A methionine sits on a helix of the HPt domain-containing protein from Flavihumibacter, in a site where aromatic and aliphatic side chains lie beside acidic ones. This protein is our target, and an 88-residue minibinder meets it with helices 1 and 4. Every structure and outcome here is computed, and however believable, none has been measured.

Target: MQATSTRAFQLNTAFDVSFLMEMHDSDLSAISAILVTSSQQIAEELDRYMILAQKGDCSELKRRVHLVKPLWGYCGLPQMQMKYQLLEHFLEENPPLEKMLYRLQQEHDQIQEGINLINQEALRIHEYLKQPAS

Starting design and first lead: SEDERREFMYMVARIARRAMERLGGDSADAAAEALRELEESDLEDGAFQERLAEIVEPQIEDLSEQGNEIQDLIGRALRKLLDQLAAL

Predicted complex (target, then binder):
């Protein structure tokens, strides 16, 4: 009786669910594509931050942070987008190397947790969509 | 129904505004403000829909010209919503 086929997939409420569902017309495959592509790009960029900071290239670091910032919003994580806006503003002040490295170290784990959250949701969607349409 | 079409039209305006707010930059911010004004306007549905397309279509073109895969996907999603609205 309770094993009916009416169970719908529900996005993790950590995300801005209404934005994701409305933007993509409830197409979970489209949402998954955004999540997978964005998490790959964000992770690739994260690997660059310490290198750029150690080179003293604050201007390039700020530019890369600026480019990643909207990706968080499109993934439905506006709090991470705000974190990047604050990071960008910090870099605009041309902080000394020691302050840059400290700030990047402080932010690293939360950025990685955001990437992990995106990847976990993409996996949940993938597993749901893999089920036969019986 | 007429009410369902109108609700969809306002949803498209709202989601387009939220997408532009997330993109950021002078052009996208101006589009977001124009969409906010549109959402608060008294325009009839036909005029509302024409204004919505007028604001959003240039942004879709800019997104597709960036070469960024994510921006291209967002632009295509917005295009789909506008096309669905026009088909009603």
């Amino acid at each position: 009786m309770q094993a009916t086929s009416t169970r719908a997939f529900q996005l993790n409420t950590a995300f801005d669910v209404s934005f994701l569902m409305e933007m993509h017309d409830s197409d979970l495959s489209a949402i998954s594509a955004i999540l997978v592509t964005s998490s790959q790009q964000i992770a690739e960029e994260l690997d660059r931050y310490m290198i750029l900071a150690q080179k003293g290239d604050c201007s390039e670091l700020k530019r890369r942070v600026h480019l990643v910032k909207p990706l968080w919003g499109y993934c439905g994580l506006p709090q991470m987008q705000m974190k990047y806006q604050l990071l960008e503003h910090f870099l605009e002040e041309n902080p000394p190397l020691e302050k840059m490295l400290y700030r990047l170290q402080q932010e690293h784990d939360q950025i990685q947790e955001g990437i992990n959250l995106i990847n976990q949701e993409a996996l949940r969607i993938h597993e749901y969509l893999k089920q036969p349409a019986s | 129904s007429e009410d369902e079409r109108r609700e969809f039209m306002y949803m498209v305006a709202r989601i387009a505004r939220r997408a532009m707010e997330r993109l950021g930059g002078d052009s996208a911010d101006a589009a977001a403000e124009a969409l906010r004004e549109l959402e608060e306007s008294d325009l009839e549905d036909g005029a509302f829909q024409e204004r919505l397309a007028e604001i959003v279509e240039p942004q879709i073109e800019d997104l597709s010209e960036q070469g960024n895969e994510i921006q291209d996907l967002i632009g295509r999603a917005l295009r789909k919503l506008l096309d669905q609205l026009a088909a009603l």

## Candidate 1

Problem: What does N68P do in a binder loop just before helix 4?

Solution: It ranks far lower than the start. Binder Asn68 only grazes target Gln41, yet with proline no reliable complex emerges. Proline may restrict the backbone that positions the helix.

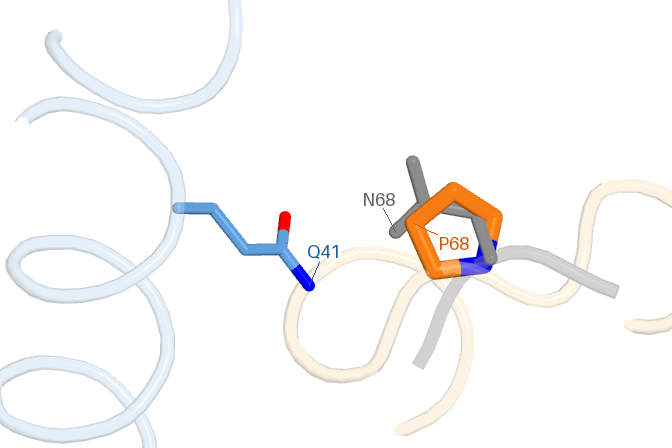
N68P, overlaid on the earlier pose near target Gln41, with the old side chain gray, the new orange and target residues blue. Dashes in these pictures mark polar contacts in a single prediction; the description keeps to bonds found in a majority of the models.

## Candidate 2

Problem: How do L23M in helix 1 and E69D in helix 4 fare together?

Solution: The pair is predicted to bind worse. Binder residue 23 still rests on target Tyr74, but the shorter Asp69 nearly loses target Thr37. New contacts from binder Ile70 and Ala77 apparently do not compensate, though neither substitution can be blamed alone.

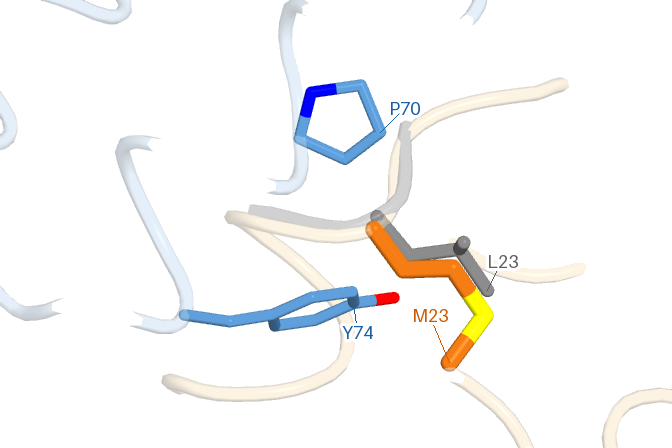
L23M beside target Pro70 and Tyr74.

## Candidate 3

Problem: What follows from I74A and Q84E, both in helix 4?

Solution: They are expected to reduce affinity greatly. Binder Ile74 lies against target Met23, Ile34 and Tyr74, and binder Gln84 hydrogen-bonds to target Asp25. The variant cannot be placed with confidence, perhaps reflecting a hydrophobic gap, repulsion between acids, or both.

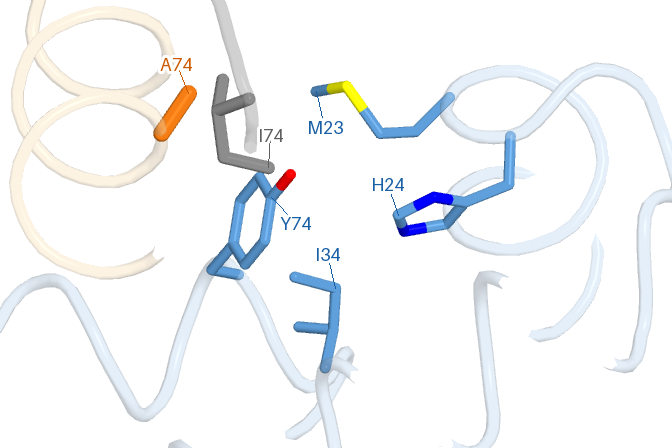
I74A among target Met23, Ile34 and Tyr74.

## Candidate 4

Problem: Suppose L23I in helix 1 accompanies L78K in helix 4. What happens?

Solution: This candidate ranks far lower, with no dependable binding arrangement. The binder's original leucines touch target Tyr74 and Met23, respectively. Burying lysine's charge could be costly, as could isoleucine's branching.

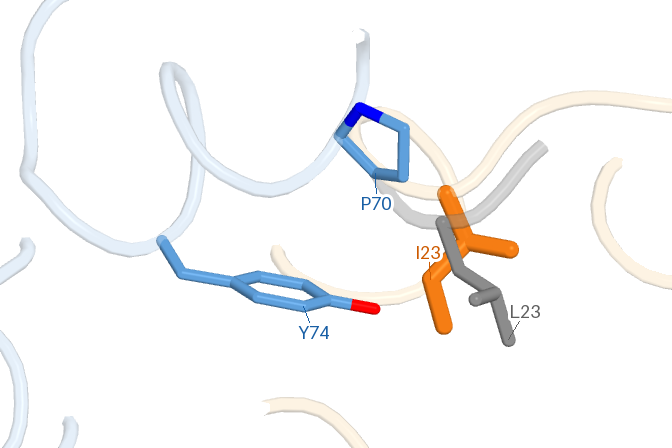
L23I near target Pro70 and Tyr74.

## Candidate 5

Problem: Where does R22E in helix 1, combined with I74A, rank?

Solution: Far lower, and its placement is uncertain. Binder Arg22 forms a salt bridge with target Asp16, lies against Phe19, Gly73 and Tyr74, and hydrogen-bonds to Gly73's backbone. Reversing its charge while shrinking binder Ile74 may undermine both helices' contacts.

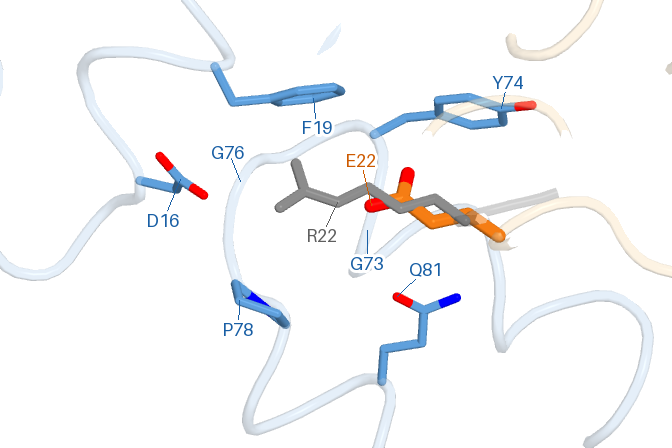
R22E with target Asp16, Phe19, Gly73 and Tyr74.

## Candidate 6

Problem: What comes of I15V, which shortens a helix 1 side chain?

Solution: It is expected to enhance affinity, and this candidate becomes the current lead. Valine touches target Phe19, Glu22 and Met23 just as isoleucine does, so the contacts leave the gain unexplained.

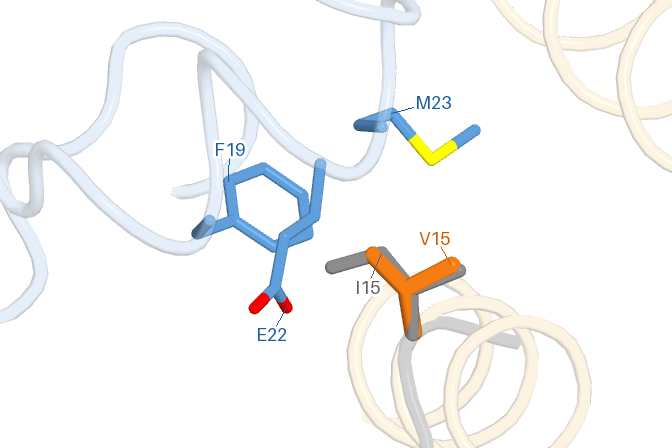
I15V against target Phe19, Glu22 and Met23.

## Candidate 7

Problem: How do N68Q in the loop and I74Y in helix 4 compare with the current lead?

Solution: Together they rank lower. Binder residue 68 loses its faint touch on target Gln41. The new tyrosine trades target Ile34 for Phe19, and binder Arg22 loses its hydrogen bond to target Gly73. The ring may fit awkwardly, but its effect is not isolated.

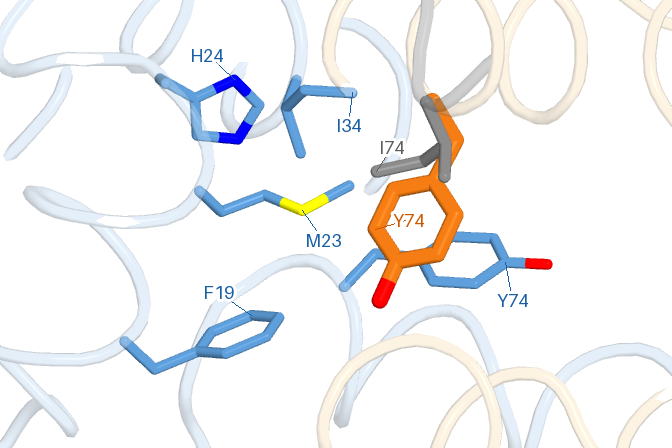
I74Y among target Phe19, Met23, Ile34 and Tyr74.

## Candidate 8

Problem: What does R22A do by itself in helix 1?

Solution: It is predicted to be severely damaging. Alanine keeps the backbone hydrogen bond to target Gln81 but gives up the target's Asp16 salt bridge, Gly73 hydrogen bond and Phe19 packing. A methyl group probably fills too little of this space.

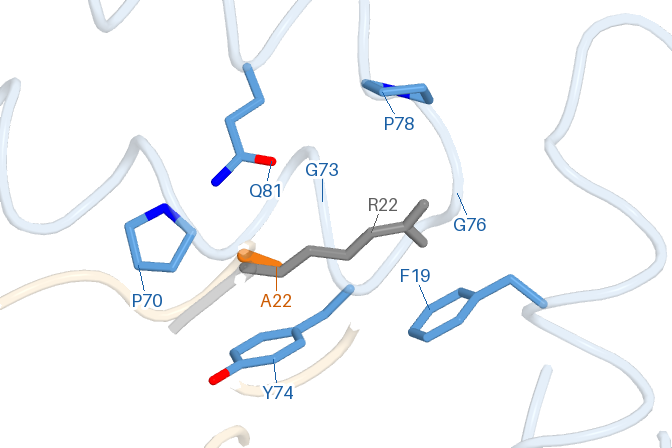
R22A with target Phe19, Gly73, Tyr74 and Gln81.

## Candidate 9

Problem: What about A77I, adding bulk to helix 4?

Solution: The variant is expected to be a much weaker binder. Alanine skims target Met23 and His24, whereas isoleucine presses on Met23. Meanwhile binder Val15, Glu69 and Ile70 lose target Phe19, Thr37 and Ser38, respectively, suggesting that the bulk shifts the interface.

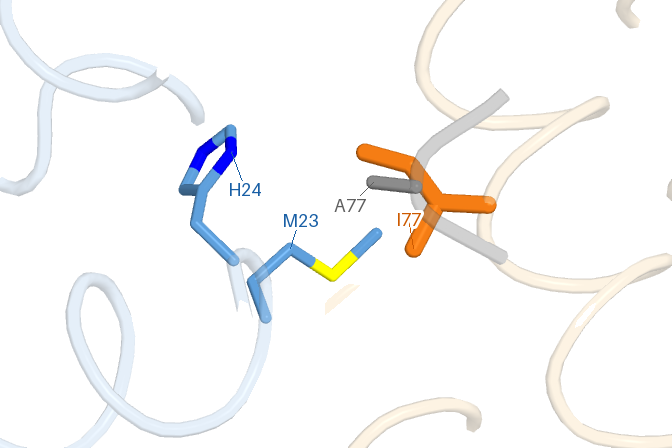
A77I beside target Met23 and His24.

## Candidate 10

Problem: How does R22E fare alone?

Solution: It is predicted to bind far worse. Glutamate touches target Gly73 and Tyr74 but loses arginine's salt bridge, hydrogen bonds and contact with target Phe19. Nearby target Asp16 may also repel it.

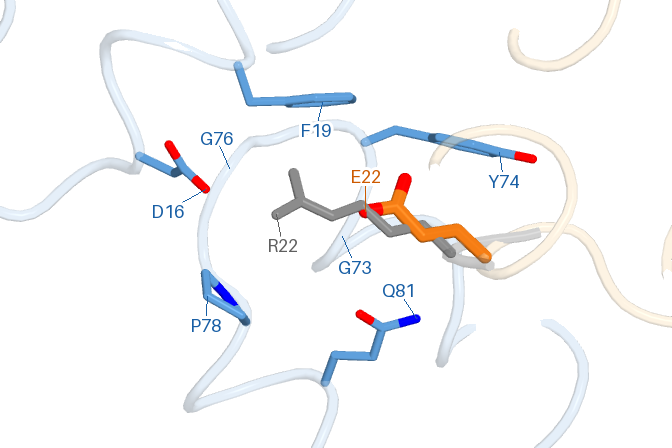
R22E near target Asp16, Phe19, Gly73 and Gln81.

## Candidate 11

Problem: What is the effect of A19V in helix 1?

Solution: It is expected to reduce affinity. Either side chain meets target Phe19 and Met23, but binder Val15 now loses Phe19, and binder Arg22 its hydrogen bond to target Gly73. Valine plausibly crowds a close fit.

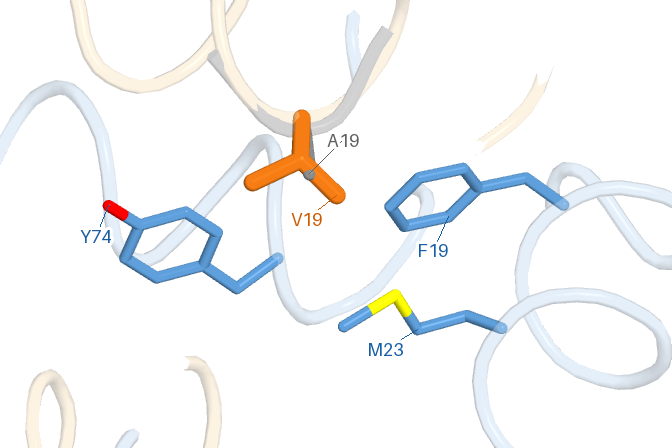
A19V with target Phe19, Met23 and Tyr74.

## Candidate 12

Problem: Where does L81P, in helix 4, rank?

Solution: It ranks far lower. Leucine rests on target Met23, while proline makes no lasting contact. Lacking a backbone amide hydrogen, proline probably disturbs the helix too.

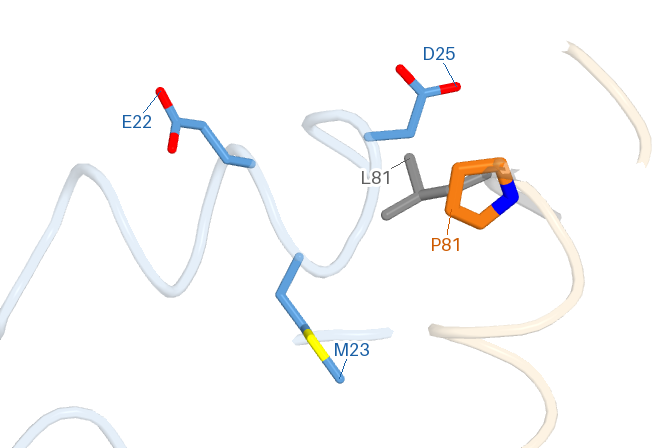
L81P near target Glu22, Met23 and Asp25.

## Candidate 13

Problem: What happens when L73W puts a large ring on helix 4?

Solution: It is predicted to be tolerated, ranking about level, and the current lead stays. Contact moves from target Ile34 to Ala33, so the ring may find room by settling elsewhere.

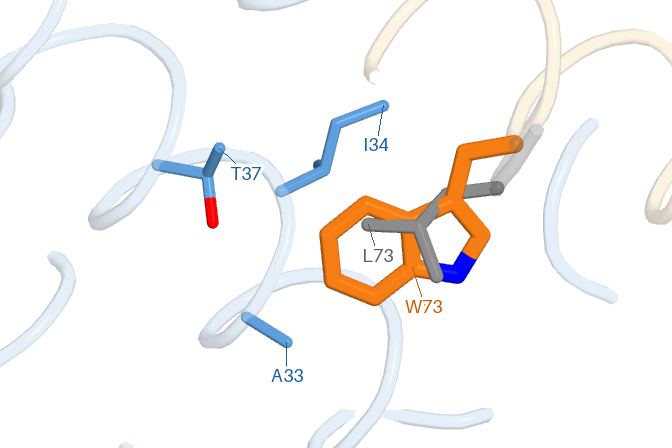
L73W beside target Ala33, Ile34 and Thr37.

## Candidate 14

Problem: What does Q84K do near the end of helix 4?

Solution: It is predicted to be advantageous and is carried forward with I15V. The hydrogen bond to target Asp25 gives way to a salt bridge and packing, and binder Leu81 now reaches Asp25 too. Complementary charge is the likely reason.

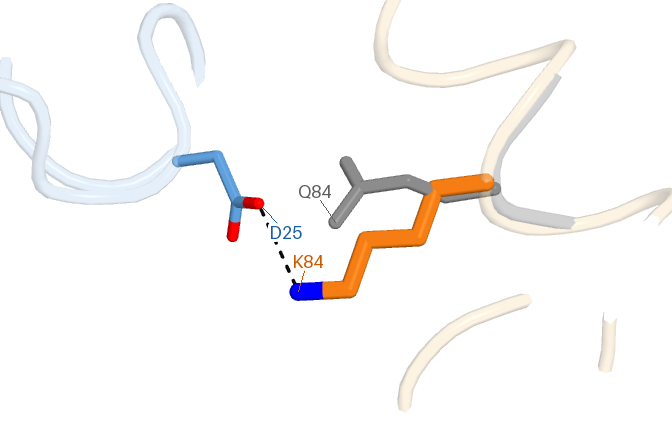
Q84K with target Asp25.

## Candidate 15

Problem: How do R22I in helix 1 and I70V in helix 4 fare?

Solution: The pair is predicted to bind better, and both join the current lead. Binder Ile22 gives up the bonds to target Asp16 and Gly73 but, unlike alanine or glutamate, still covers target Phe19, and adds Pro70. Binder Val70 keeps target Thr37, Ser38 and Leu71 and gains Tyr74. Nonpolar packing seems able to replace arginine's polar bonds, although the credit cannot be divided.

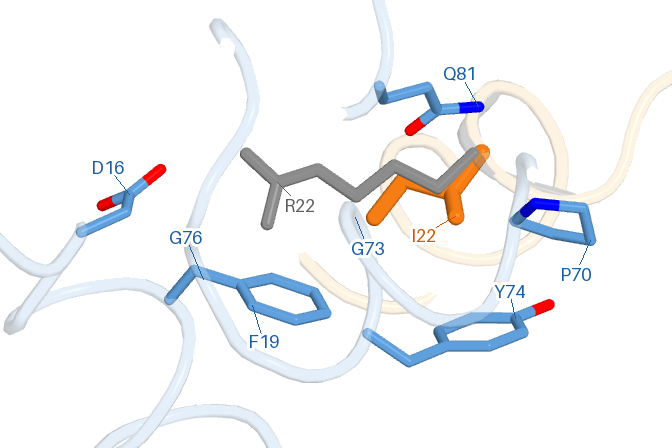
R22I among target Asp16, Phe19, Pro70, Gly73 and Tyr74.

## Candidate 16

Problem: What if V15I now restores isoleucine to helix 1?

Solution: Predicted affinity is about unchanged, and valine stays. Contacts with target Phe19, Glu22 and Met23 persist. Valine's earlier advantage may depend on the surrounding sequence.

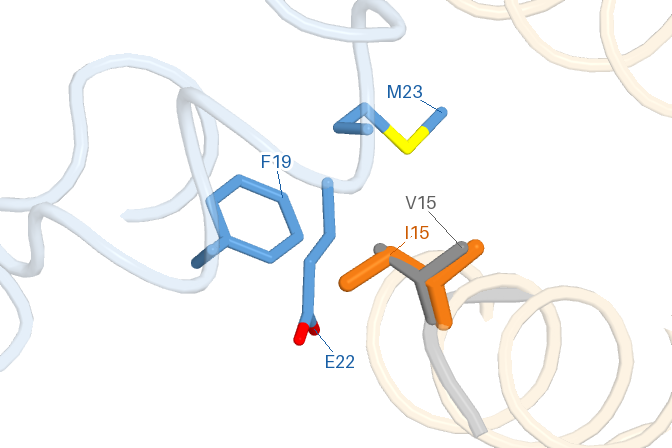
V15I against target Phe19, Glu22 and Met23.

## Candidate 17

Problem: What do L73W and I74F do side by side in helix 4?

Solution: The result is expected to be a weaker binder. Tryptophan keeps target Ala33 and Ile34, while phenylalanine, like tyrosine before it, exchanges target Ile34 for Phe19. Since L73W alone is neutral in an earlier lead, I74F is the likelier cause.

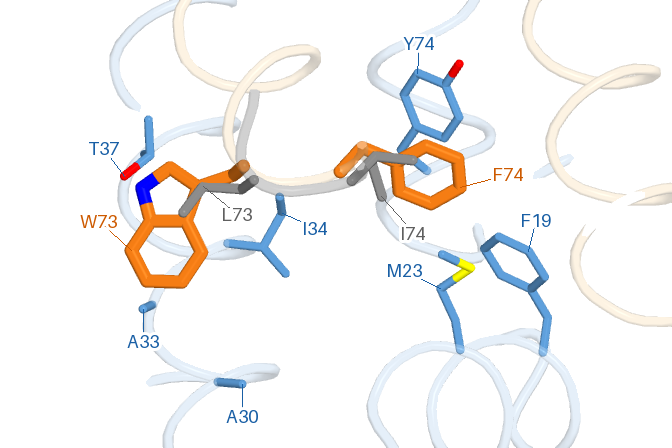
I74F and L73W with target Phe19, Met23, Ala33, Ile34 and Tyr74.

## Candidate 18

Problem: How does K80R, in helix 4, compare?

Solution: It ranks about the same and is not kept. Lysine brushes target Asp27 and arginine brushes target His24 and Ala30, so probably neither contributes much.

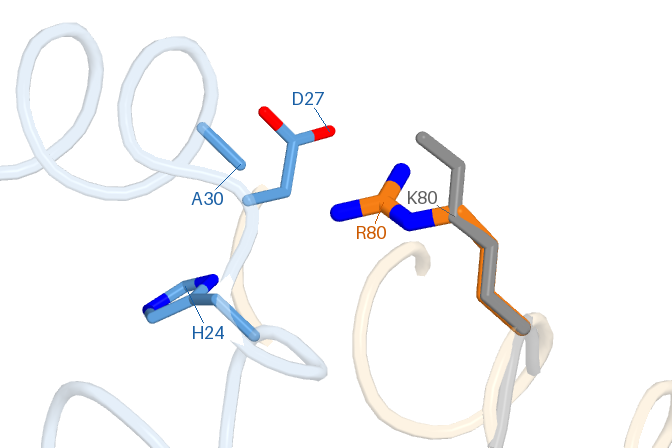
K80R near target His24, Asp27 and Ala30.

## What the target wants

The best design is candidate 15, which carries I15V, R22I, I70V and Q84K. It ranks far higher than the start, with a confidently predicted interface.

Final design: SEDERREFMYMVARVARRAMEILGGDSADAAAEALRELEESDLEDGAFQERLAEIVEPQIEDLSEQGNEVQDLIGRALRKLLDKLAAL

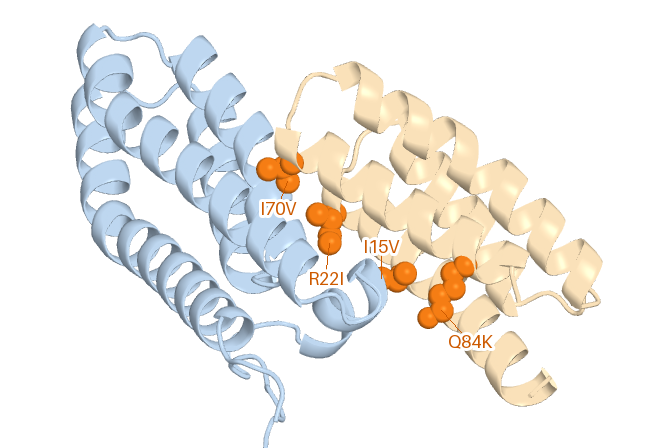
The final complex, with the target pale blue, the binder pale orange and side chains that differ from the start as orange spheres.

The predictions favor aliphatic side chains around target Met23, supplied by binder Val15, Ala19, Ile74, Leu78 and Leu81. Binder position 22 does best with enough bulk to reach target Phe19, and isoleucine there, paired with Val70, ranks highest, both touching target Tyr74. Positive charges suit the site's acids: binder Lys84 pairs with target Asp25, and the unvaried binder Arg14 with target Glu22.

On the binder, the predictions favor keeping alanine at 19 and 77, and allow some latitude at 73 and 80. They disfavor proline at 68 or 81 and alanine or glutamate at 22. Alanine or an aromatic ring at 74 and lysine at 78 also look unfavorable, though that evidence comes only from paired substitutions.